Recognition of a Sushi domain-containing protein by a nanobody

The target was a Sushi domain-containing protein from Actinomycetota, and the sequence used may represent just one domain. Its binding site combined short stretches of strand with neighbouring loops.

Target sequence: MVNRQVKEPTAFTSPSGNVGCHLDASVARCDIRERSWAPPLRPASCEFAYGQGMTLRPGRPAEFVCSGDSALGVGAELGYGDSITAGTLRCESADTGITCRDTKTRHGFTLSRQAYHLF

Starting nanobody: QVQLVESGGGLVQAGGSLRLSCGASGTTSIPNLMGWYRQASGKQRELVASILNLGSAYYADSVKGRFTISRDNAKNTVYLQMNSLKPEDTAVYYCKASITRNKRDYDYWGQGTQVTVSS

Predicted structure:
Amino acid sequence: MVNRQVKEPTAFTSPSGNVGCHLDASVARCDIRERSWAPPLRPASCEFAYGQGMTLRPGRPAEFVCSGDSALGVGAELGYGDSITAGTLRCESADTGITCRDTKTRHGFTLSRQAYHLF
Amino acid sequence: QVQLVESGGGLVQAGGSLRLSCGASGTTSIPNLMGWYRQASGKQRELVASILNLGSAYYADSVKGRFTISRDNAKNTVYLQMNSLKPEDTAVYYCKASITRNKRDYDYWGQGTQVTVSS
Repeated sequence: MVNRQVKEPTAFTSPSGNVGCHLDASVARCDIRERSWAPPLRPASCEFAYGQGMTLRPGRPAEFVCSGDSALGVGAELGYGDSITAGTLRCESADTGITCRDTKTRHGFTLSRQAYHLF
Repeated sequence: QVQLVESGGGLVQAGGSLRLSCGASGTTSIPNLMGWYRQASGKQRELVASILNLGSAYYADSVKGRFTISRDNAKNTVYLQMNSLKPEDTAVYYCKASITRNKRDYDYWGQGTQVTVSS
């Protein structure tokens, strides 16, 4: 079990490579390649891709991303049981998915092939 | 073979400015992370600034507000704008790029460029 605290922006992936993430003290962003669930309806205000990614910023609820870029395919593997923390944002890897949370507000998300959860 | 080539170093008076550039060649991959380190004579190499491919940047406390890192992914090039230079900024500045292959990160370093700030 490895728990890292980082100051510089850090990229990492789930063990299967299905979820890729970027983390710094201002944002946790994760994208997913394959999913069995349907994302929410794309809002009219979004002119880019929707449903493939999530963001979490300190003090704010997690939300789906409207973006044409991707956090997939970059960064070394974050093994099951391991975590990375930047400021108040902590991301953990488990066989049930990647979970990122703001340790002060408890807002966060979990992302896996089988399910998503915004909290 | 991945090569990083720095340019833009030199001698400048205190209060002056320099812009460093570092181009990555020998790869078609966009590095997930690029950054600048510096090593003053007799000191350990230290991180100055880094930037992820989606633009998230980190700065050492000693340079915040004076230095700005940016990157051009189309050219695989990273820049460091150094303003309000102080004699304490005198060092060899090294470019670093991290490229992910097979779920692992590989680091590449440039040869270094001398920055000398005279009082």

Residues are numbered sequentially along each chain, without an antibody numbering scheme. All structures and binding changes described here are computed predictions, and none was observed experimentally.

In the starting model, the binder's CDR2 laid L52 against target P9 and H22, L54 against H22 and D69, and Y58 against P9, while S56 hydrogen-bonded to D24. Framework residue L47 met target E8, and N32 of CDR1 met V74. In CDR3, T100 and D105 lay along the target loop containing G75 and A76. This design served as the first lead, and each variant made one change to the current lead.

With L33I in CDR1, the binder was predicted to bind the target less avidly. The leucine had only grazed target E8 and P9, yet the isoleucine variant could not be placed reliably on the target. Branching nearer the backbone may have disturbed the loop, although such light contacts offered little explanation.

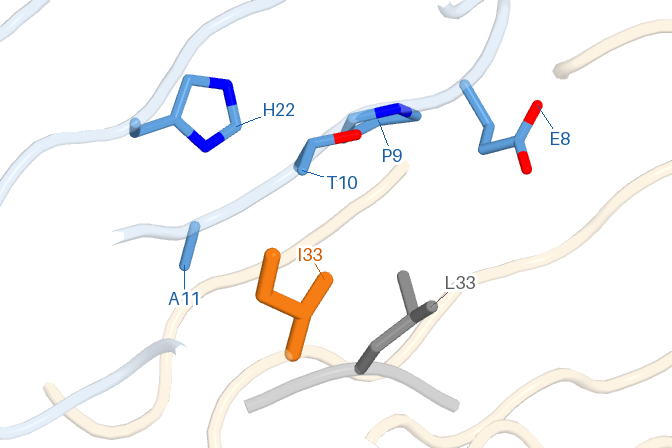
The L33I change near target E8, P9 and H22, with the old side chain gray, the new one orange and target residues blue. Here and below, any dashes link polar atoms that lie close in one sampled model; some don't hold up in repeat predictions, and the text doesn't count them.

Following D105T in CDR3, predicted binding was weaker. The aspartate had rested against target G75 and A76, and with threonine no dependable arrangement of the complex emerged. The lost charge or the branched shape could have been responsible.

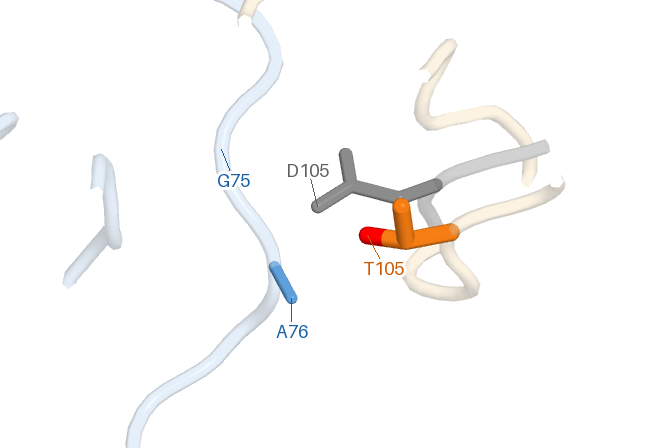
The D105T change beside target G75 and A76.

The binder with R104K, also in CDR3, was expected to bind more avidly than the current lead. Arginine and lysine both carry a positive charge, and both merely brushed target A76, so the contacts did not account for the gain. R104K was carried forward.

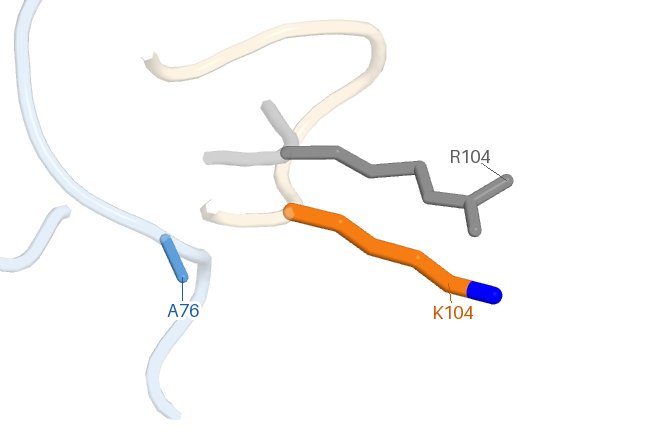
The R104K change near target A76.

For N53P in CDR2, the computed consequence was a large improvement in binding. Asparagine had scarcely reached target H22 and V74, whereas proline settled against both, and the neighbouring binder residue L54 gained contact with target S70. The nonpolar ring plausibly suited the histidine and valine surfaces, and it may also have held the loop in a favorable shape. This variant became the current lead.

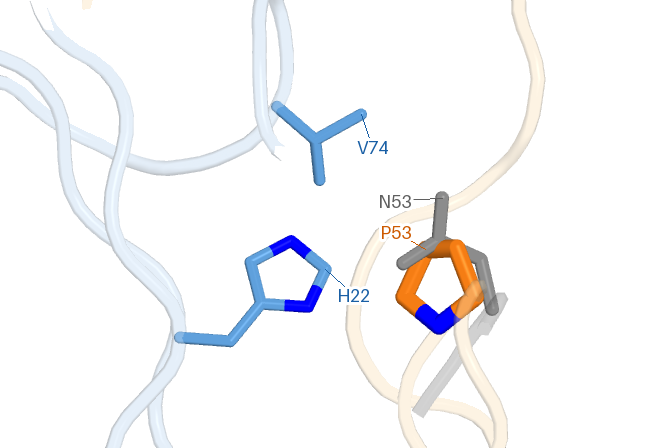
The N53P change beside target H22 and V74.

With D105N, the modelled binder bound far less avidly. In the current lead, the aspartate both lay against target G75 and A76 and hydrogen-bonded to the A76 backbone. Asparagine kept the bond but lost the close fit. Elsewhere, binder S50 lost a hydrogen bond to target E8, and S56 parted from P9. Since the two side chains are nearly the same size, the result suggested a role for the carboxylate itself.

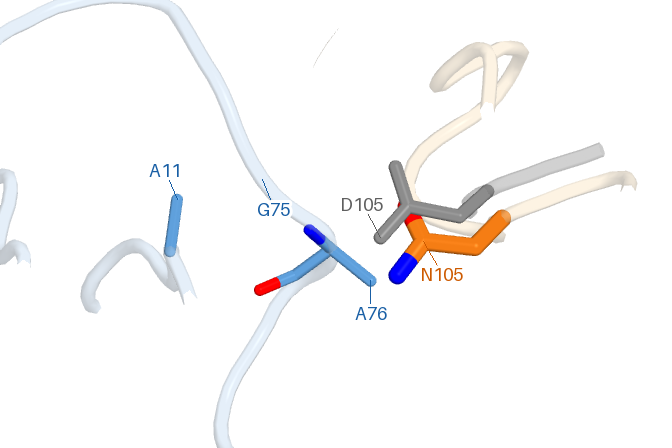
The D105N change near target A11, G75 and A76.

Following N32Y in CDR1, predicted affinity fell sharply. The asparagine had sat against target V74, and the tyrosine variant found no convincing binding position. The aromatic ring was probably too bulky for the space beside the valine.

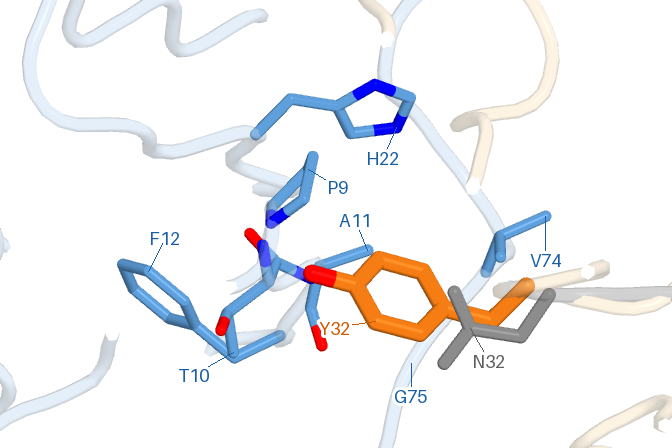
The N32Y change, laid onto the earlier design's pose, near target A11, H22, V74 and G75.

The binder with A57P in CDR2 was predicted to bind much less avidly than the current lead. Alanine had made glancing contact with target P9 and D24, and proline kept only the touch on P9. Binder S56 also lost its hold on P9, while framework Y37 gained a hydrogen bond to target E8. Proline restricts the backbone and removes its amide hydrogen, which may have distorted this part of CDR2.

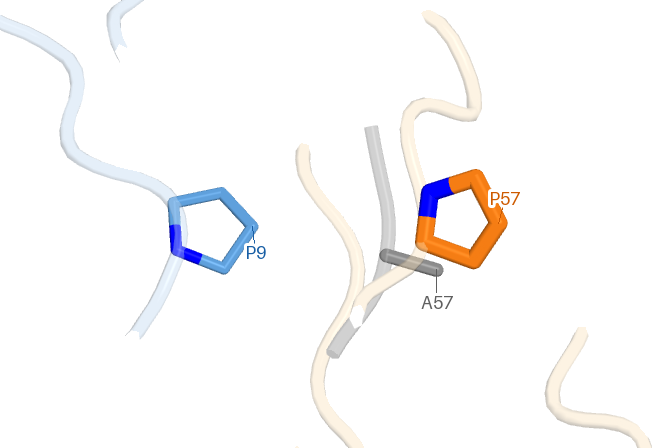
The A57P change near target P9.

For S56A in CDR2, the prediction was that binding improved. In the current lead, the serine lay against target P9 and no longer showed its original hydrogen bond to D24. Alanine preserved the P9 contact. A hydroxyl without a steady partner can be costly to bury, so a methyl group may have been the better match for the proline ring. S56A joined R104K and N53P in the lead.

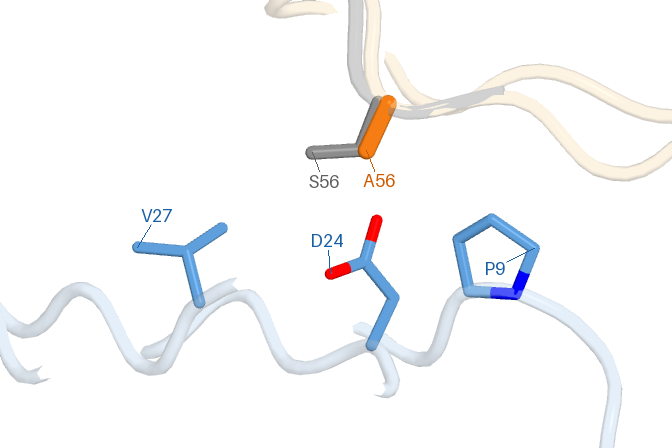
The S56A change near target P9, D24 and V27.

With L54R in CDR2, the binder was expected to bind far less avidly. Leucine had fitted against target H22, D69, S70 and A71. Arginine instead lay against S70 and L72, with a backbone-to-backbone hydrogen bond to S70, and the whole nanobody shifted. Binder L33, L47 and S50 lost their contacts with target E8, while Y37 engaged E8 and L33 moved onto P9. The site appeared to prefer a compact nonpolar group to a long charged one, despite the acidic D69 nearby.

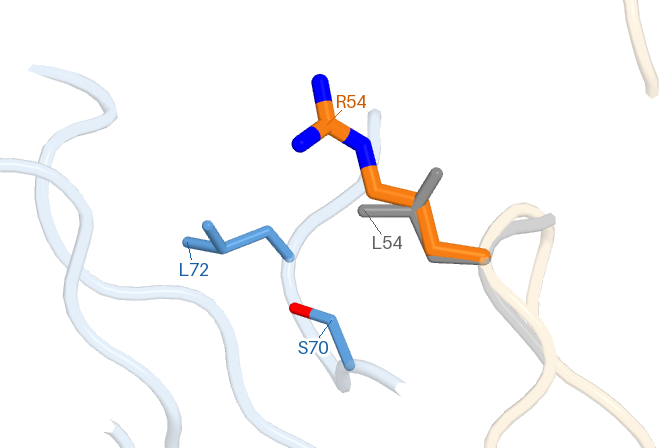
The L54R change beside target S70 and L72, with the old binder laid onto the new pose.

Following L52P in CDR2, computed binding was much weaker. The leucine had spanned target P9, T10, A11 and H22, and without it the model gave no trustworthy complex. Proline probably lacked the reach to cover this patch, and may have strained the backbone next to the binder's P53.

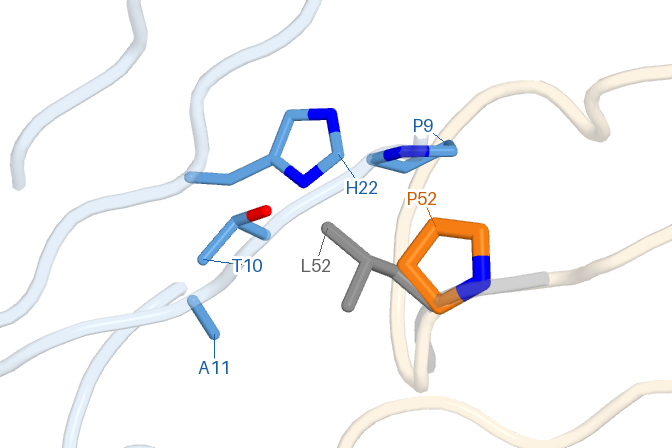
The L52P change near target P9, T10, A11 and H22.

The binder with T100V in CDR3 was predicted to bind far less avidly than the current lead. Threonine had rested on target G75 and hydrogen-bonded to its backbone. Valine, similar in shape but lacking the hydroxyl, touched G75 and A76 without that bond. The nanobody moved, and its L33, L47 and S50 again let go of target E8, while Y37, L47 and Y58 found new contacts with target E8, P9 and H22, respectively. The hydroxyl therefore seemed to help fix the binder's orientation.

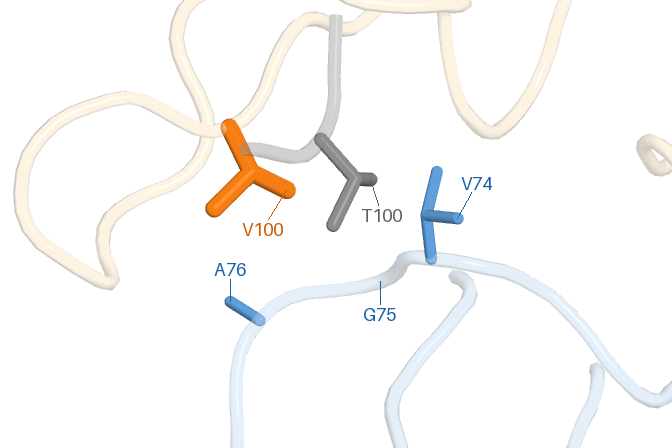
The T100V change beside target V74, G75 and A76.

For Y58I in CDR2, the modelled consequence was a large loss of binding. Tyrosine had stretched along target K7, E8 and P9, but isoleucine reached only P9. Binder L47 and S50 lost target E8, and L52 lost A11. New contacts did not compensate, although they linked binder L33 to target P9, Y37 to E8, and K103 to E77 through a salt bridge. The broad ring apparently covered this loop in a way that a short branched chain could not.

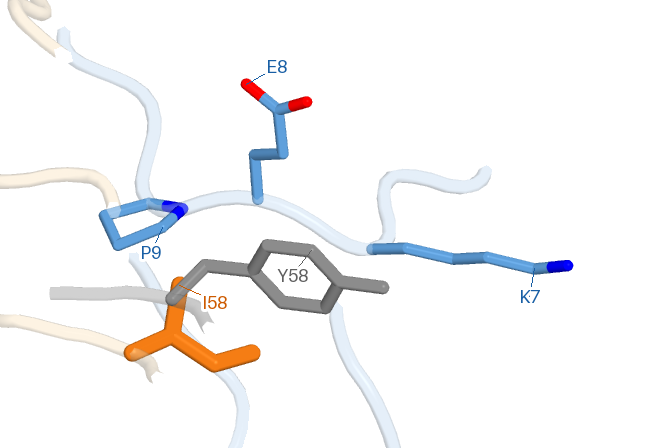
The Y58I change beside target K7, E8 and P9.

With L33H, the binder was predicted to bind much less avidly. The leucine by then lay firmly against target E8, whereas histidine made no lasting contact with the target, and binder L52 lost A11. Taken with the isoleucine variant, this suggested that leucine's particular shape mattered here.

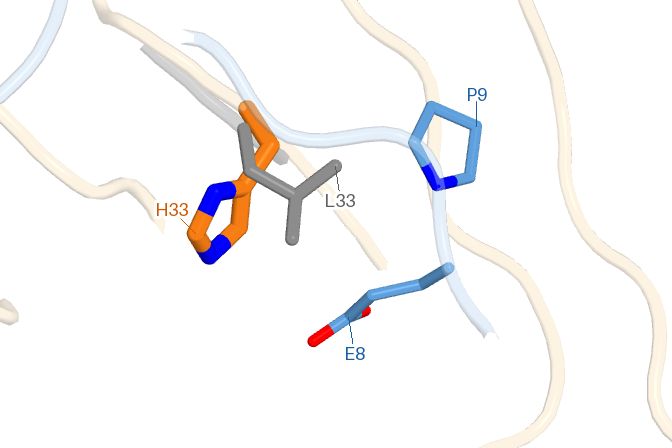
The L33H change near target E8 and P9.

Following D105Q, expected binding weakened greatly. The aspartate had supplied a close fit to target G75 and A76 and a hydrogen bond to the A76 backbone, but the longer, neutral glutamine yielded no reliable model of the complex. Threonine, asparagine and glutamine all lacked the negative charge, a possible common cause, though no salt bridge to the target supported that reading.

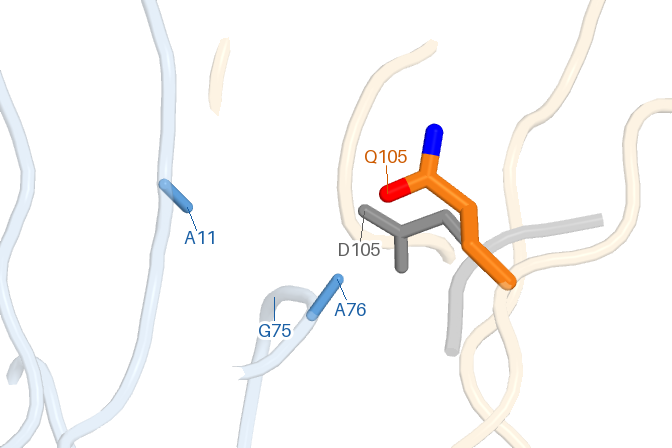
The D105Q change, laid onto the earlier design's pose, near target A11, G75 and A76.

The binder with N32S was predicted to bind about as avidly as the current lead. Serine kept the asparagine's contact with target V74, although binder L52 lost A11 and P53 lost V74. In light of the tyrosine variant, small size seemed more important here than the amide group. The lead stayed unchanged.

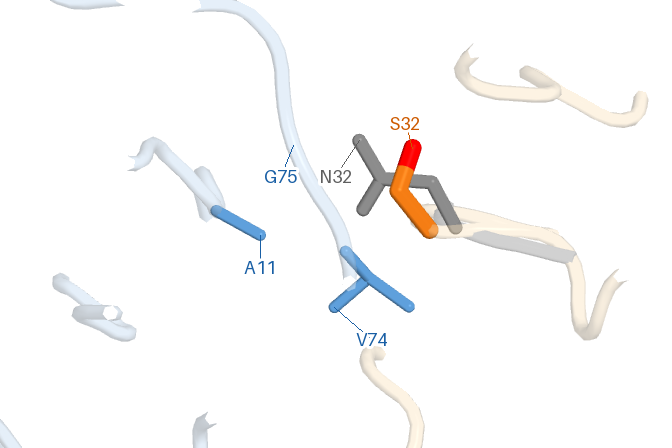
The N32S change near target A11, V74 and G75.

For Y58Q, the calculation indicated that binding worsened greatly. With glutamine replacing the ring that had lain along target K7, E8 and P9, the binder's position became uncertain. A flexible polar chain was probably a poor substitute for a flat surface against proline.

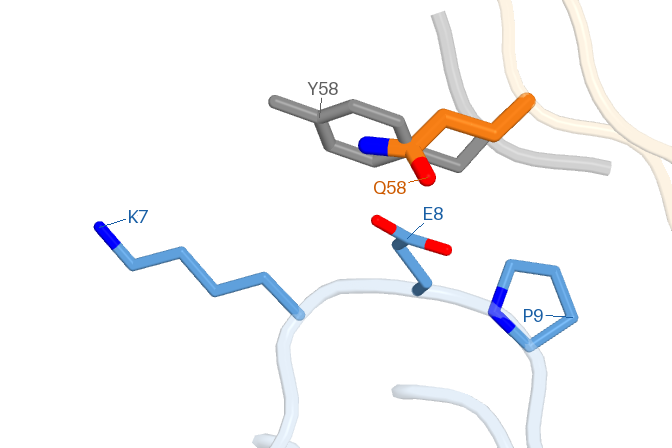
The Y58Q change near target K7, E8 and P9.

With Y58M, the binder was again expected to bind far less avidly. Methionine is long and nonpolar, yet it gave no credible complex in place of the tyrosine's contacts with target K7, E8 and P9. Together with the isoleucine and glutamine variants, this implied a need for tyrosine's ring, and possibly its hydroxyl, beyond hydrophobicity alone.

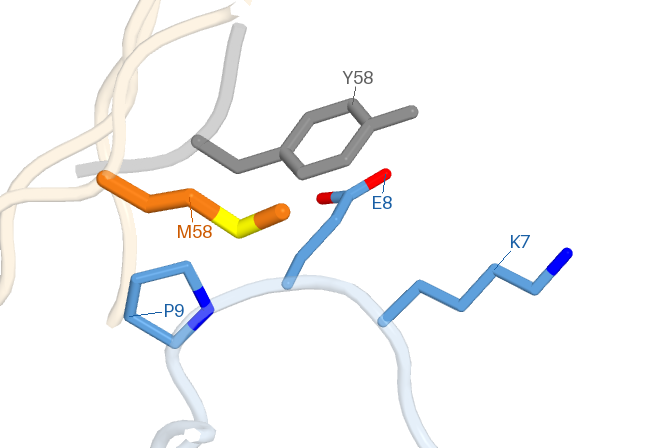
The Y58M change near target K7, E8 and P9.

The best design overall carried N53P, S56A and R104K. It was predicted to bind much better than the starting nanobody, and its interface was modelled with confidence.

Final nanobody: QVQLVESGGGLVQAGGSLRLSCGASGTTSIPNLMGWYRQASGKQRELVASILPLGAAYYADSVKGRFTISRDNAKNTVYLQMNSLKPEDTAVYYCKASITRNKKDYDYWGQGTQVTVSS

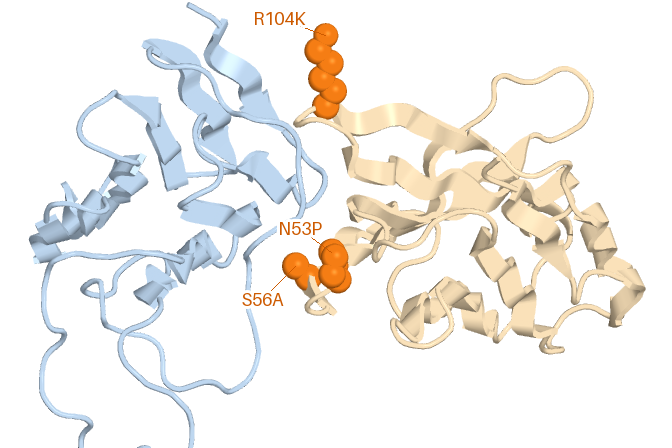
The whole final complex, with the target pale blue, the binder pale orange and side chains that differ from the start shown as orange spheres.

The predictions favored a largely nonpolar CDR2 face on this target. On the binder, that meant leucine at 52 across target P9, T10, A11 and H22, proline at 53 against H22 and V74, and leucine at 54 between H22 and the D69 to A71 loop. Alanine at 56 and tyrosine at 58 covered target P9, with the tyrosine extending to K7 and E8. Binder L33, L47 and the hydrogen-bonding S50 gathered around E8, and several variants with weaker predicted binding lost these contacts.

Along the target's V74 to E77 loop, the predictions favored small polar side chains on the binder: asparagine or serine at 32, threonine with its hydroxyl at 100, and aspartate at 105. Lysine was preferred to arginine at 104. Binder K103 hydrogen-bonded to the backbones of target P15 and E77, but was never varied.

The changes to avoid, by the same predictions, were a bulky ring at 32, isoleucine or histidine at 33, proline at 52 or 57, arginine at 54, nonaromatic replacements at 58, and loss of the hydroxyl at 100 or the carboxylate at 105. New hydrogen bonds or a salt bridge did not rescue variants that gave up the established fit.